Designing a minibinder against Immunity protein 50

The target was Immunity protein 50 from Enterobacterales.

Target sequence: MDSSDKMIFWNELDGAALLNRVFSEPVKISHVELFDFSVNRNGPSVIVSFDLIDQLPDKAPPKWGEFNRCRCGINCGGVDELEINGISTRLNALVIISSIDGTNYVRFLSEKFKLSLKCKHIQFMGPSVYLDG

Starting binder sequence: NRFQIPEFDSKEEAKLFLRVFRAQAGYPPGAFSDEVLDKGVSRDDIRRLIRKVFPEEELTPEQLERQVDNVIKALKQ

The predicted pose of the binder on its target:
């Protein structure tokens, strides 16, 4: 019987090689703190930048120095539908990614903000780290 | 096929998700309040909420019940 606890991990996306190297465990797609997003009509593409919540690299190279934040992003290409609703602030957002017949549906949701899109492919970006003081 | 509400690490995380879903579905703040959730919510209430927030997913009954199970499991933590 299939497990009902199957989770989508950021590690499953294209472009996650560095993520795989600097985290010892898979990184669950759940909540993030949104930083920004941008839309490029020439792709069309949407880039979303966010910080992971309560998850930091545990195998980071020494050159990365001291950090308490981990910045990631996704580049959504071949965007077909895009909805942005609400006032954008630095807020925790629930991330839900689904895939149906090769089409991805990506959602970032909070009580007052919705970013929802359909796209052909998703490229993971990052991670990078910084110290927020 | 790959629709999955994240599994919750705690009851408080589950409550946070449900408050987000409540807002996205257009329900009033009293719906799915911490007090209501502590007393228990029906599977039917959660089922309707998920369908309202994610109408595009066209979930099968089995897929929907699986997501409802995840929510109920978390609320019992």
């Amino acid at each position: 019987m299939d497990s009902s606890d199957k989770m989508i991990f950021w590690n499953e996306l294209d472009g996650a090689a560095l993520l795989n190297r600097v985290f010892s465990e898979p990184v669950k797609i759940s909540h993030v703190e949104l930083f920004d997003f941008s839309v490029n009509r020439n792709g069309p593409s949407v880039i979303v930048s966010f910080d992971l919540i309560d998850q930091l690299p545990d195998k980071a190279p020494p050159k990365w120095g001291e950090f308490n934040r981990c910045r990631c992003g996704i580049n959504c290409g071949g965007v077909d539908e895009l909805e942005i609703n609400g006032i954008s602030t630095r807020l925790n957002a629930l991330v839900i990614i689904s895939s149906i017949d090769g089409t991805n549906y990506v959602r970032f949701l909070s009580e007052k903000f919705k970013l929802s899109l359909k796209c052909k492919h998703i490229q993971f970006m990052g991670p990078s780290v910084y110290l927020d003081g | 096929n790959r629709f999955q509400i994240p599994e919750f690490d705690s009851k408080e995380e589950a409550k946070l998700f449900l408050r987000v879903f409540r807002a996205q579905a257009g329900y009033p703040p009293g719906a799915f309040s911490d007090e209501v959730l502590d007393k228990g919510v029906s599977r039917d209430d959660i089922r309707r909420l998920i369908r309202k927030v994610f109408p595009e997913e066209e979930l099968t009954p089995e897929q929907l019940e699986r997501q409802v199970d995840n929510v109920i499991k978390a609320l019992k933590q």

All structures and binding effects here were estimated by computation, and none was tested experimentally.

Round 1 introduced p.Gln4Asn in the binder's N-terminal loop, where Gln4 had rested against target Lys6. The substitution was expected to enhance affinity, and the variant became the current lead. Asn4 packed against target Ile8, Ile29 and Ile96 and hydrogen-bonded to the backbone of Ile29, Val95 and Ile97, while its own backbone paired with Ile97. One carbon shorter than glutamine, asparagine probably held its amide at the right distance to satisfy the exposed edge of a target strand.

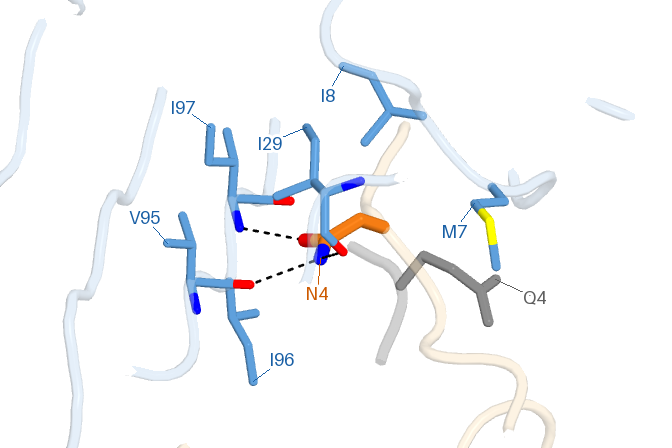
The p.Gln4Asn site near target Ile29, Val95 and Ile97, with the old binder laid onto the new pose, the old side chain gray, the new one orange and target residues blue. Here and below, any dashes link polar atoms that lie close in one sampled model; some don't hold up in repeat predictions, and the text doesn't count them.

Round 2 combined p.Arg19Tyr + p.Val53Tyr. Arg19, in the binder's first helix, had only grazed target Glu111, and Val53, in the third, had made a backbone hydrogen bond to target Arg107. Predicted binding was sharply reduced. The complex could not be modeled reliably, so new contacts were unknown. Either bulky ring might have crowded the interface.

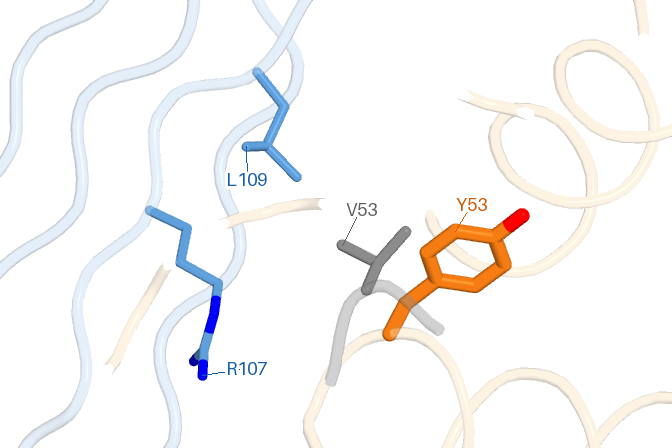
The p.Val53Tyr site beside target Arg107 and Leu109.

Round 3 tested p.Glu57Gln + p.Thr60Ala in a binder loop. The backbone of Glu57 had hydrogen-bonded to target Tyr105, and Thr60 had leaned on target Ile100. The pair was predicted to be neutral and was not kept. Gln57 only brushed Ile100 and Tyr105, and Ala60 made no lasting contact, suggesting that the original interactions had contributed little.

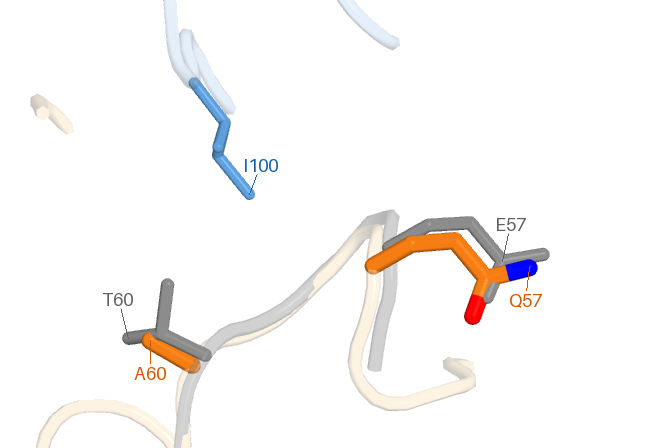
The p.Glu57Gln + p.Thr60Ala sites with target Ile100.

Round 4 brought together p.Pro6Gln + p.Glu57Arg, both in loops. Pro6 had no stable target contact in the current lead, and Glu57 had its backbone bond to target Tyr105. This variant outperformed the lead in silico and replaced it. Gln6 hydrogen-bonded to target Ser30 and packed against Leu94. Arg57 lay against target Tyr105 and formed a salt bridge with Glu81, although it also approached the like-charged Lys118. Both longer side chains reached new polar partners, so either could have supplied the gain.

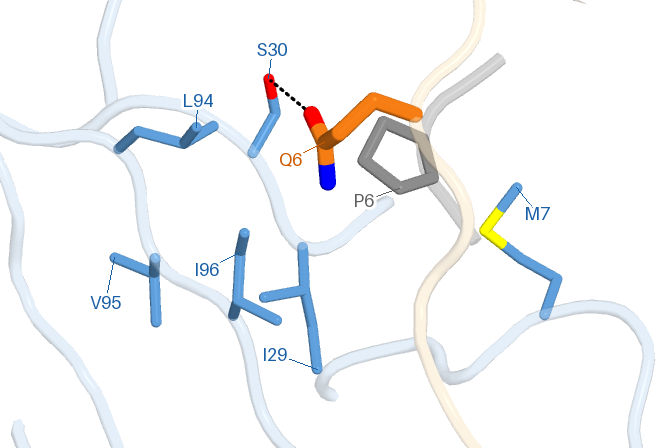
The p.Pro6Gln site near target Ile29, Ser30 and Leu94.

In round 5 the substitutions were p.Asn4Leu + p.Phe17Met. Asn4 had bonded to the target backbone, and Phe17, in the first helix, had packed against target Leu94. Together they were predicted to be strongly deleterious. Met17 still reached Leu94, but Leu4 retained only packing with target Ile8, and binder Gln6 lost its contacts. Leucine resembles asparagine in shape but has no side-chain hydrogen bonds to offer, a plausible cause, although Met17 might have contributed.

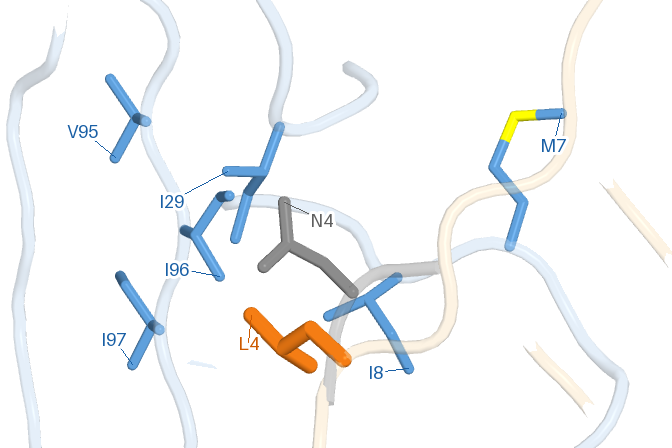
The p.Asn4Leu site near target Ile8, Ile29 and Ile97.

Round 6 paired p.Asn4Phe + p.Leu37Ile, exchanging the backbone-binding amide and a second-helix residue with no stable target contact. The variant underperformed badly in silico. Phe4 packed among target Ile8, Leu13, Ile29 and Ile97 and kept the backbone pairing with Ile97, while Ile37 stayed off the interface. Hydrophobic packing apparently could not replace the amide's hydrogen bonds.

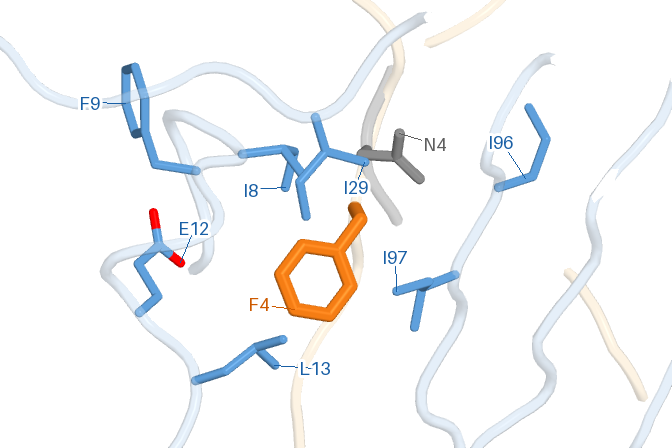
The p.Asn4Phe site among target Ile8, Leu13, Ile29 and Ile97.

Round 7 altered the N-terminal loop with p.Arg2Tyr + p.Asn4Met. Arg2 had paired backbone to backbone with target Ser99, as Asn4 had with target Ile97. The combination was expected to reduce affinity. Both pairings survived, with Tyr2 packing against target Lys6 and Ser99, and Met4 against Met7, Ile29 and Ile97. The missing amide was again a likely factor, though Tyr2 could not be excluded.

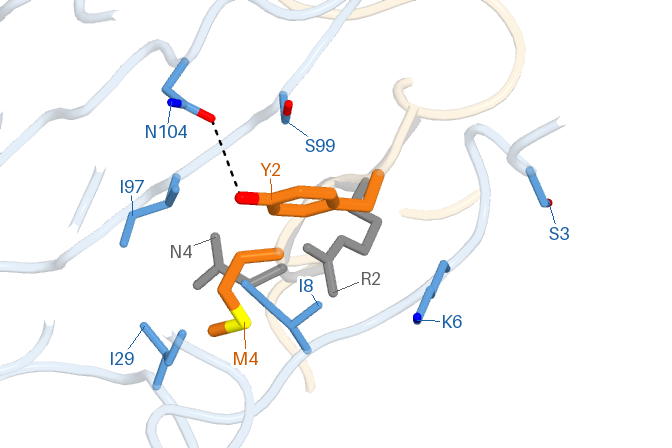
The p.Arg2Tyr + p.Asn4Met sites near target Lys6, Ile29, Ile97 and Ser99.

Round 8 made p.Arg19Lys + p.Arg66Lys. In the current lead, these arginines of the first and fourth helices formed salt bridges with target Glu111 and Asp5, respectively. Predicted binding was reduced. Each lysine hardly reached its partner. The charge was preserved, so arginine's longer reach and broad guanidinium group probably mattered at one or both sites.

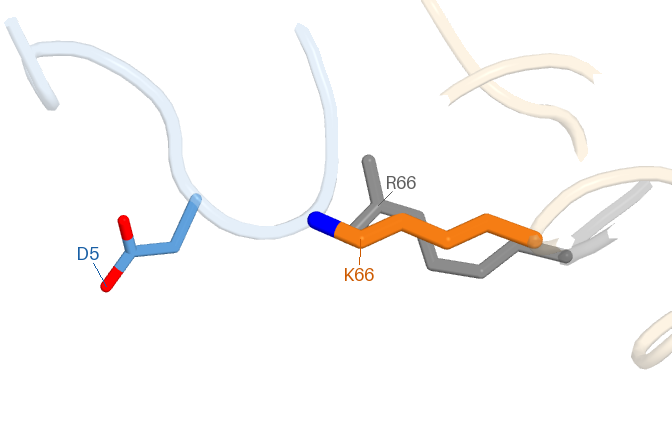
The p.Arg66Lys site with target Asp5.

Round 9 examined p.Phe17Glu alone, at the ring that rested on target Leu94. It was predicted to be severely damaging, and no dependable binding geometry emerged. A carboxylate is costly to bury against a leucine, and removing the ring might also have loosened the binder's own packing.

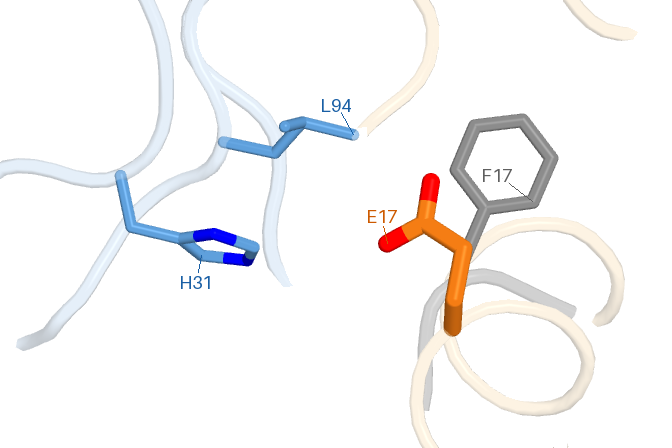
The p.Phe17Glu variant laid onto the earlier design's pose, near target His31 and Leu94.

Round 10 applied p.Arg48Glu + p.Lys76Glu in the third and fourth helices, where neither residue had a persistent target contact. The pair was predicted to be beneficial and was carried forward into the new lead. Neither glutamate engaged the target, so the contacts did not explain the gain. A shift in overall charge or helix stability was conceivable.

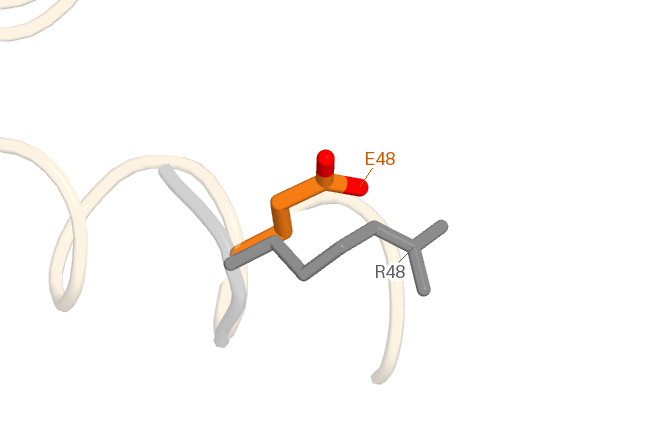
The p.Arg48Glu site, with no target residue close enough to draw.

Round 11 joined p.Gln24Leu + p.Phe54Asp. Gln24, in the first helix, had packed against target Leu109 and Lys114 and hydrogen-bonded to the backbone of Ser110 and Phe113. The loop residue Phe54 had covered target Ile96, Arg107 and Leu109. These changes were expected to reduce affinity greatly, and the binder could not be placed with confidence. Losing the amide or putting a charge on a largely hydrophobic patch could each have been responsible.

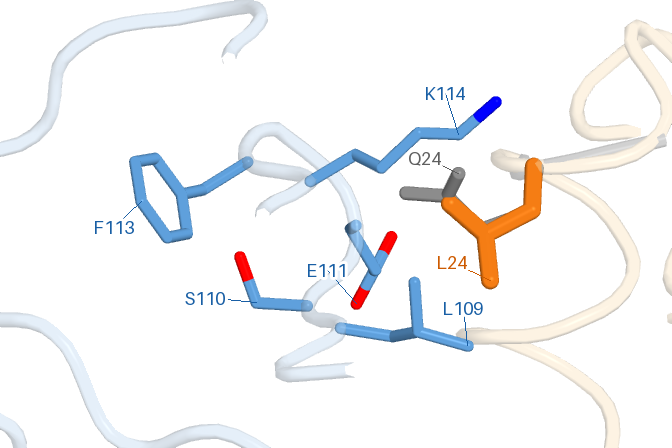
The p.Gln24Leu variant laid onto the earlier design's pose, near target Leu109, Ser110 and Phe113.

Round 12 tried p.Asn4Ser + p.Phe17Gln, at the residues that met the target's strand edge and its Leu94, respectively. The result fell far below the current lead in silico, with no trustworthy model of the complex. Serine was probably too short to reproduce the amide's bonds, and glutamine too polar for the leucine surface, but their effects were not separated.

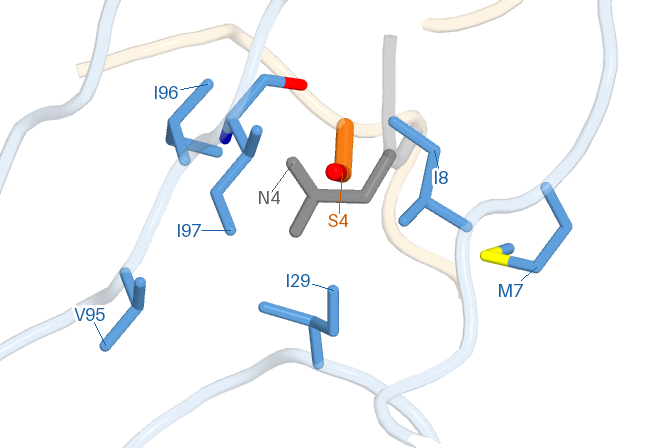
The p.Asn4Ser variant laid onto the earlier design's pose, near target Ile29, Val95 and Ile97.

Round 13 consisted of p.Arg2Ala + p.Arg22Asp. Arg2 had its backbone pairing with target Ser99, and Arg22, in the first helix, had a salt bridge with target Glu111. The pair was predicted to be deleterious. Ala2 kept the pairing and touched target Lys6 and Met7, whereas Asp22 had no regular partner. Reversing a charge near Glu111 was a likely cost, perhaps alongside the loss of Arg2.

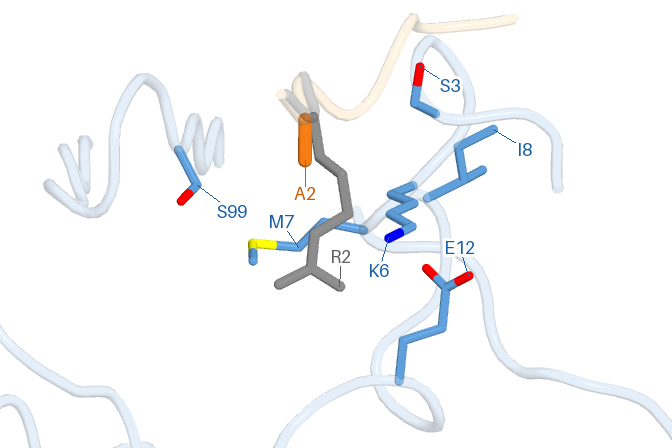
The p.Arg2Ala site near target Lys6, Met7 and Ser99.

Round 14 used p.Arg2Met + p.Glu56Gly. Arg2 had bonded through its backbone to target Ser99, while the loop residue Glu56 had just skimmed target Ile100. This variant underperformed in silico. Met2 preserved the backbone bond, Gly56 had no lasting contact, and binder Gln6 lost its bonds to target Ile29 and Ser30. Glycine might have loosened the loop, or the arginine's charge might have been useful near target Glu12.

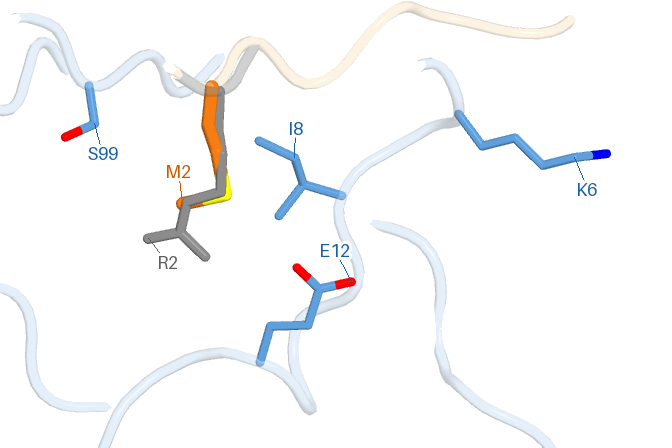
The p.Arg2Met site near target Glu12 and Ser99.

Round 15 isolated p.Gln24Val, at the glutamine that bonded to the backbone of target Ser110 and Phe113. Predicted binding was greatly reduced. Val24 still packed against target Leu109 and Lys114, but the hydrogen bonds disappeared, as did binder Arg57's salt bridge to target Glu81. As with leucine earlier, a nonpolar side chain seemed unable to do the amide's job.

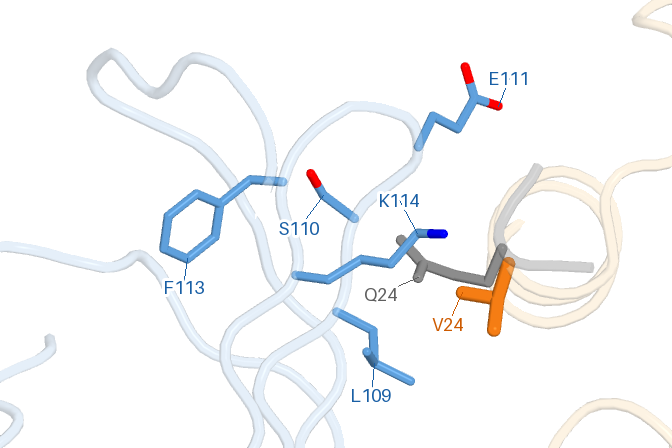
The p.Gln24Val site near target Leu109, Ser110, Phe113 and Lys114.

Round 16 made p.Val68Ile in the fourth helix, where valine had no stable target contact. It was predicted to be tolerated, without a clear gain, and the lead stood. Ile68 also stayed off the target, consistent with little effect from a conservative exchange outside the interface.

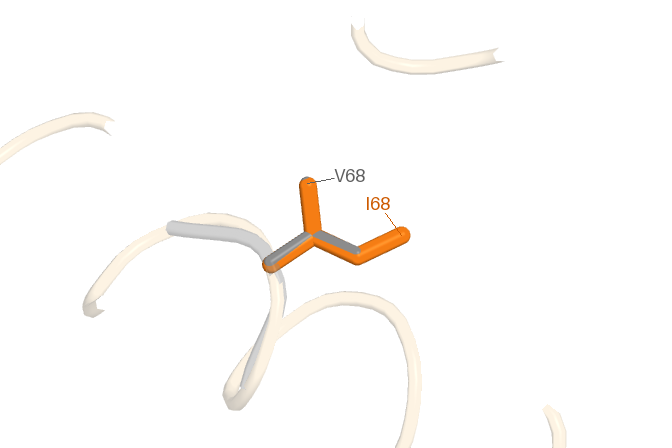
The p.Val68Ile site, with no target residue close enough to draw.

Round 17 combined p.Phe21Leu + p.Gly40Glu. Phe21, in the first helix, had lightly touched target Leu94, and the loop residue Gly40 had no lasting contact. The pair was predicted to be advantageous and was kept. Neither new residue engaged the target steadily. Binder Arg57 no longer sat near target Lys118, possibly easing repulsion, but the contacts offered no firm explanation.

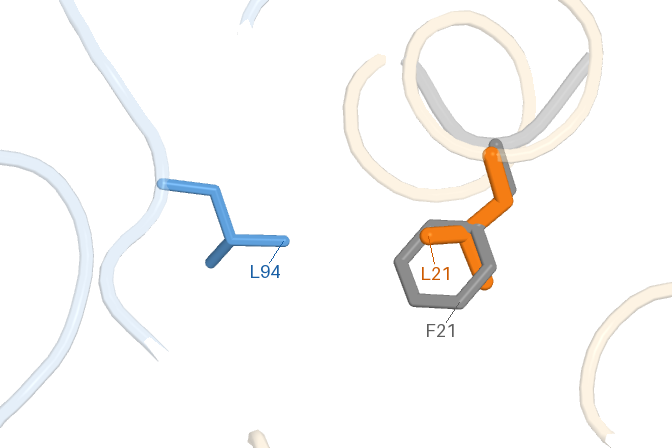
The p.Phe21Leu site with target Leu94.

That variant was the best overall and far outperformed the starting binder in silico, with a confidently modeled interface. It carried p.Gln4Asn + p.Pro6Gln + p.Phe21Leu + p.Gly40Glu + p.Arg48Glu + p.Glu57Arg + p.Lys76Glu.

Final binder sequence: NRFNIQEFDSKEEAKLFLRVLRAQAGYPPGAFSDEVLDKEVSRDDIRELIRKVFPERELTPEQLERQVDNVIKALEQ

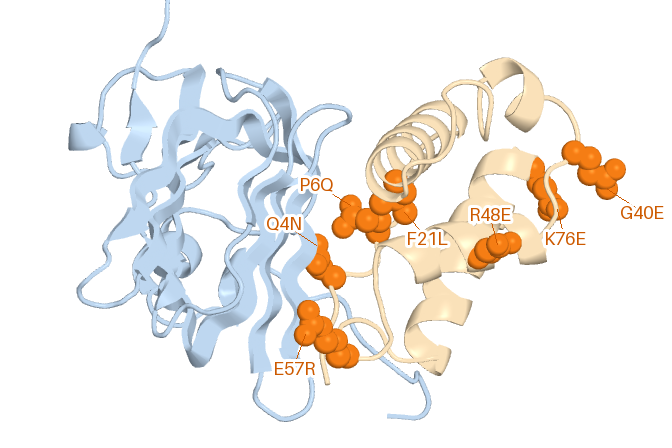
The whole final complex, with the target pale blue, the binder pale orange and the side chains that differ from the start as orange spheres.

The predictions favored amides that bonded to the target backbone: binder Asn4 at target Ile29, Val95 and Ile97, and binder Gln24 at target Ser110 and Phe113. They also favored hydrophobic cover, with binder Phe17 on target Leu94 and binder Phe54 on target Ile96 and Leu109. With evidence only from combined substitutions, they supported Phe54 less directly, along with binder Gln6 near target Ser30 and arginines at binder positions 2, 19, 22, 57 and 66, near acidic target residues. Glutamates away from the interface accompanied gains for unclear reasons. The changes to avoid, by these predictions, were nonpolar replacements for the anchoring amides, polar or acidic replacements for the two interface phenylalanines 17 and 54, and shortening or reversing the charged side chains at the rim.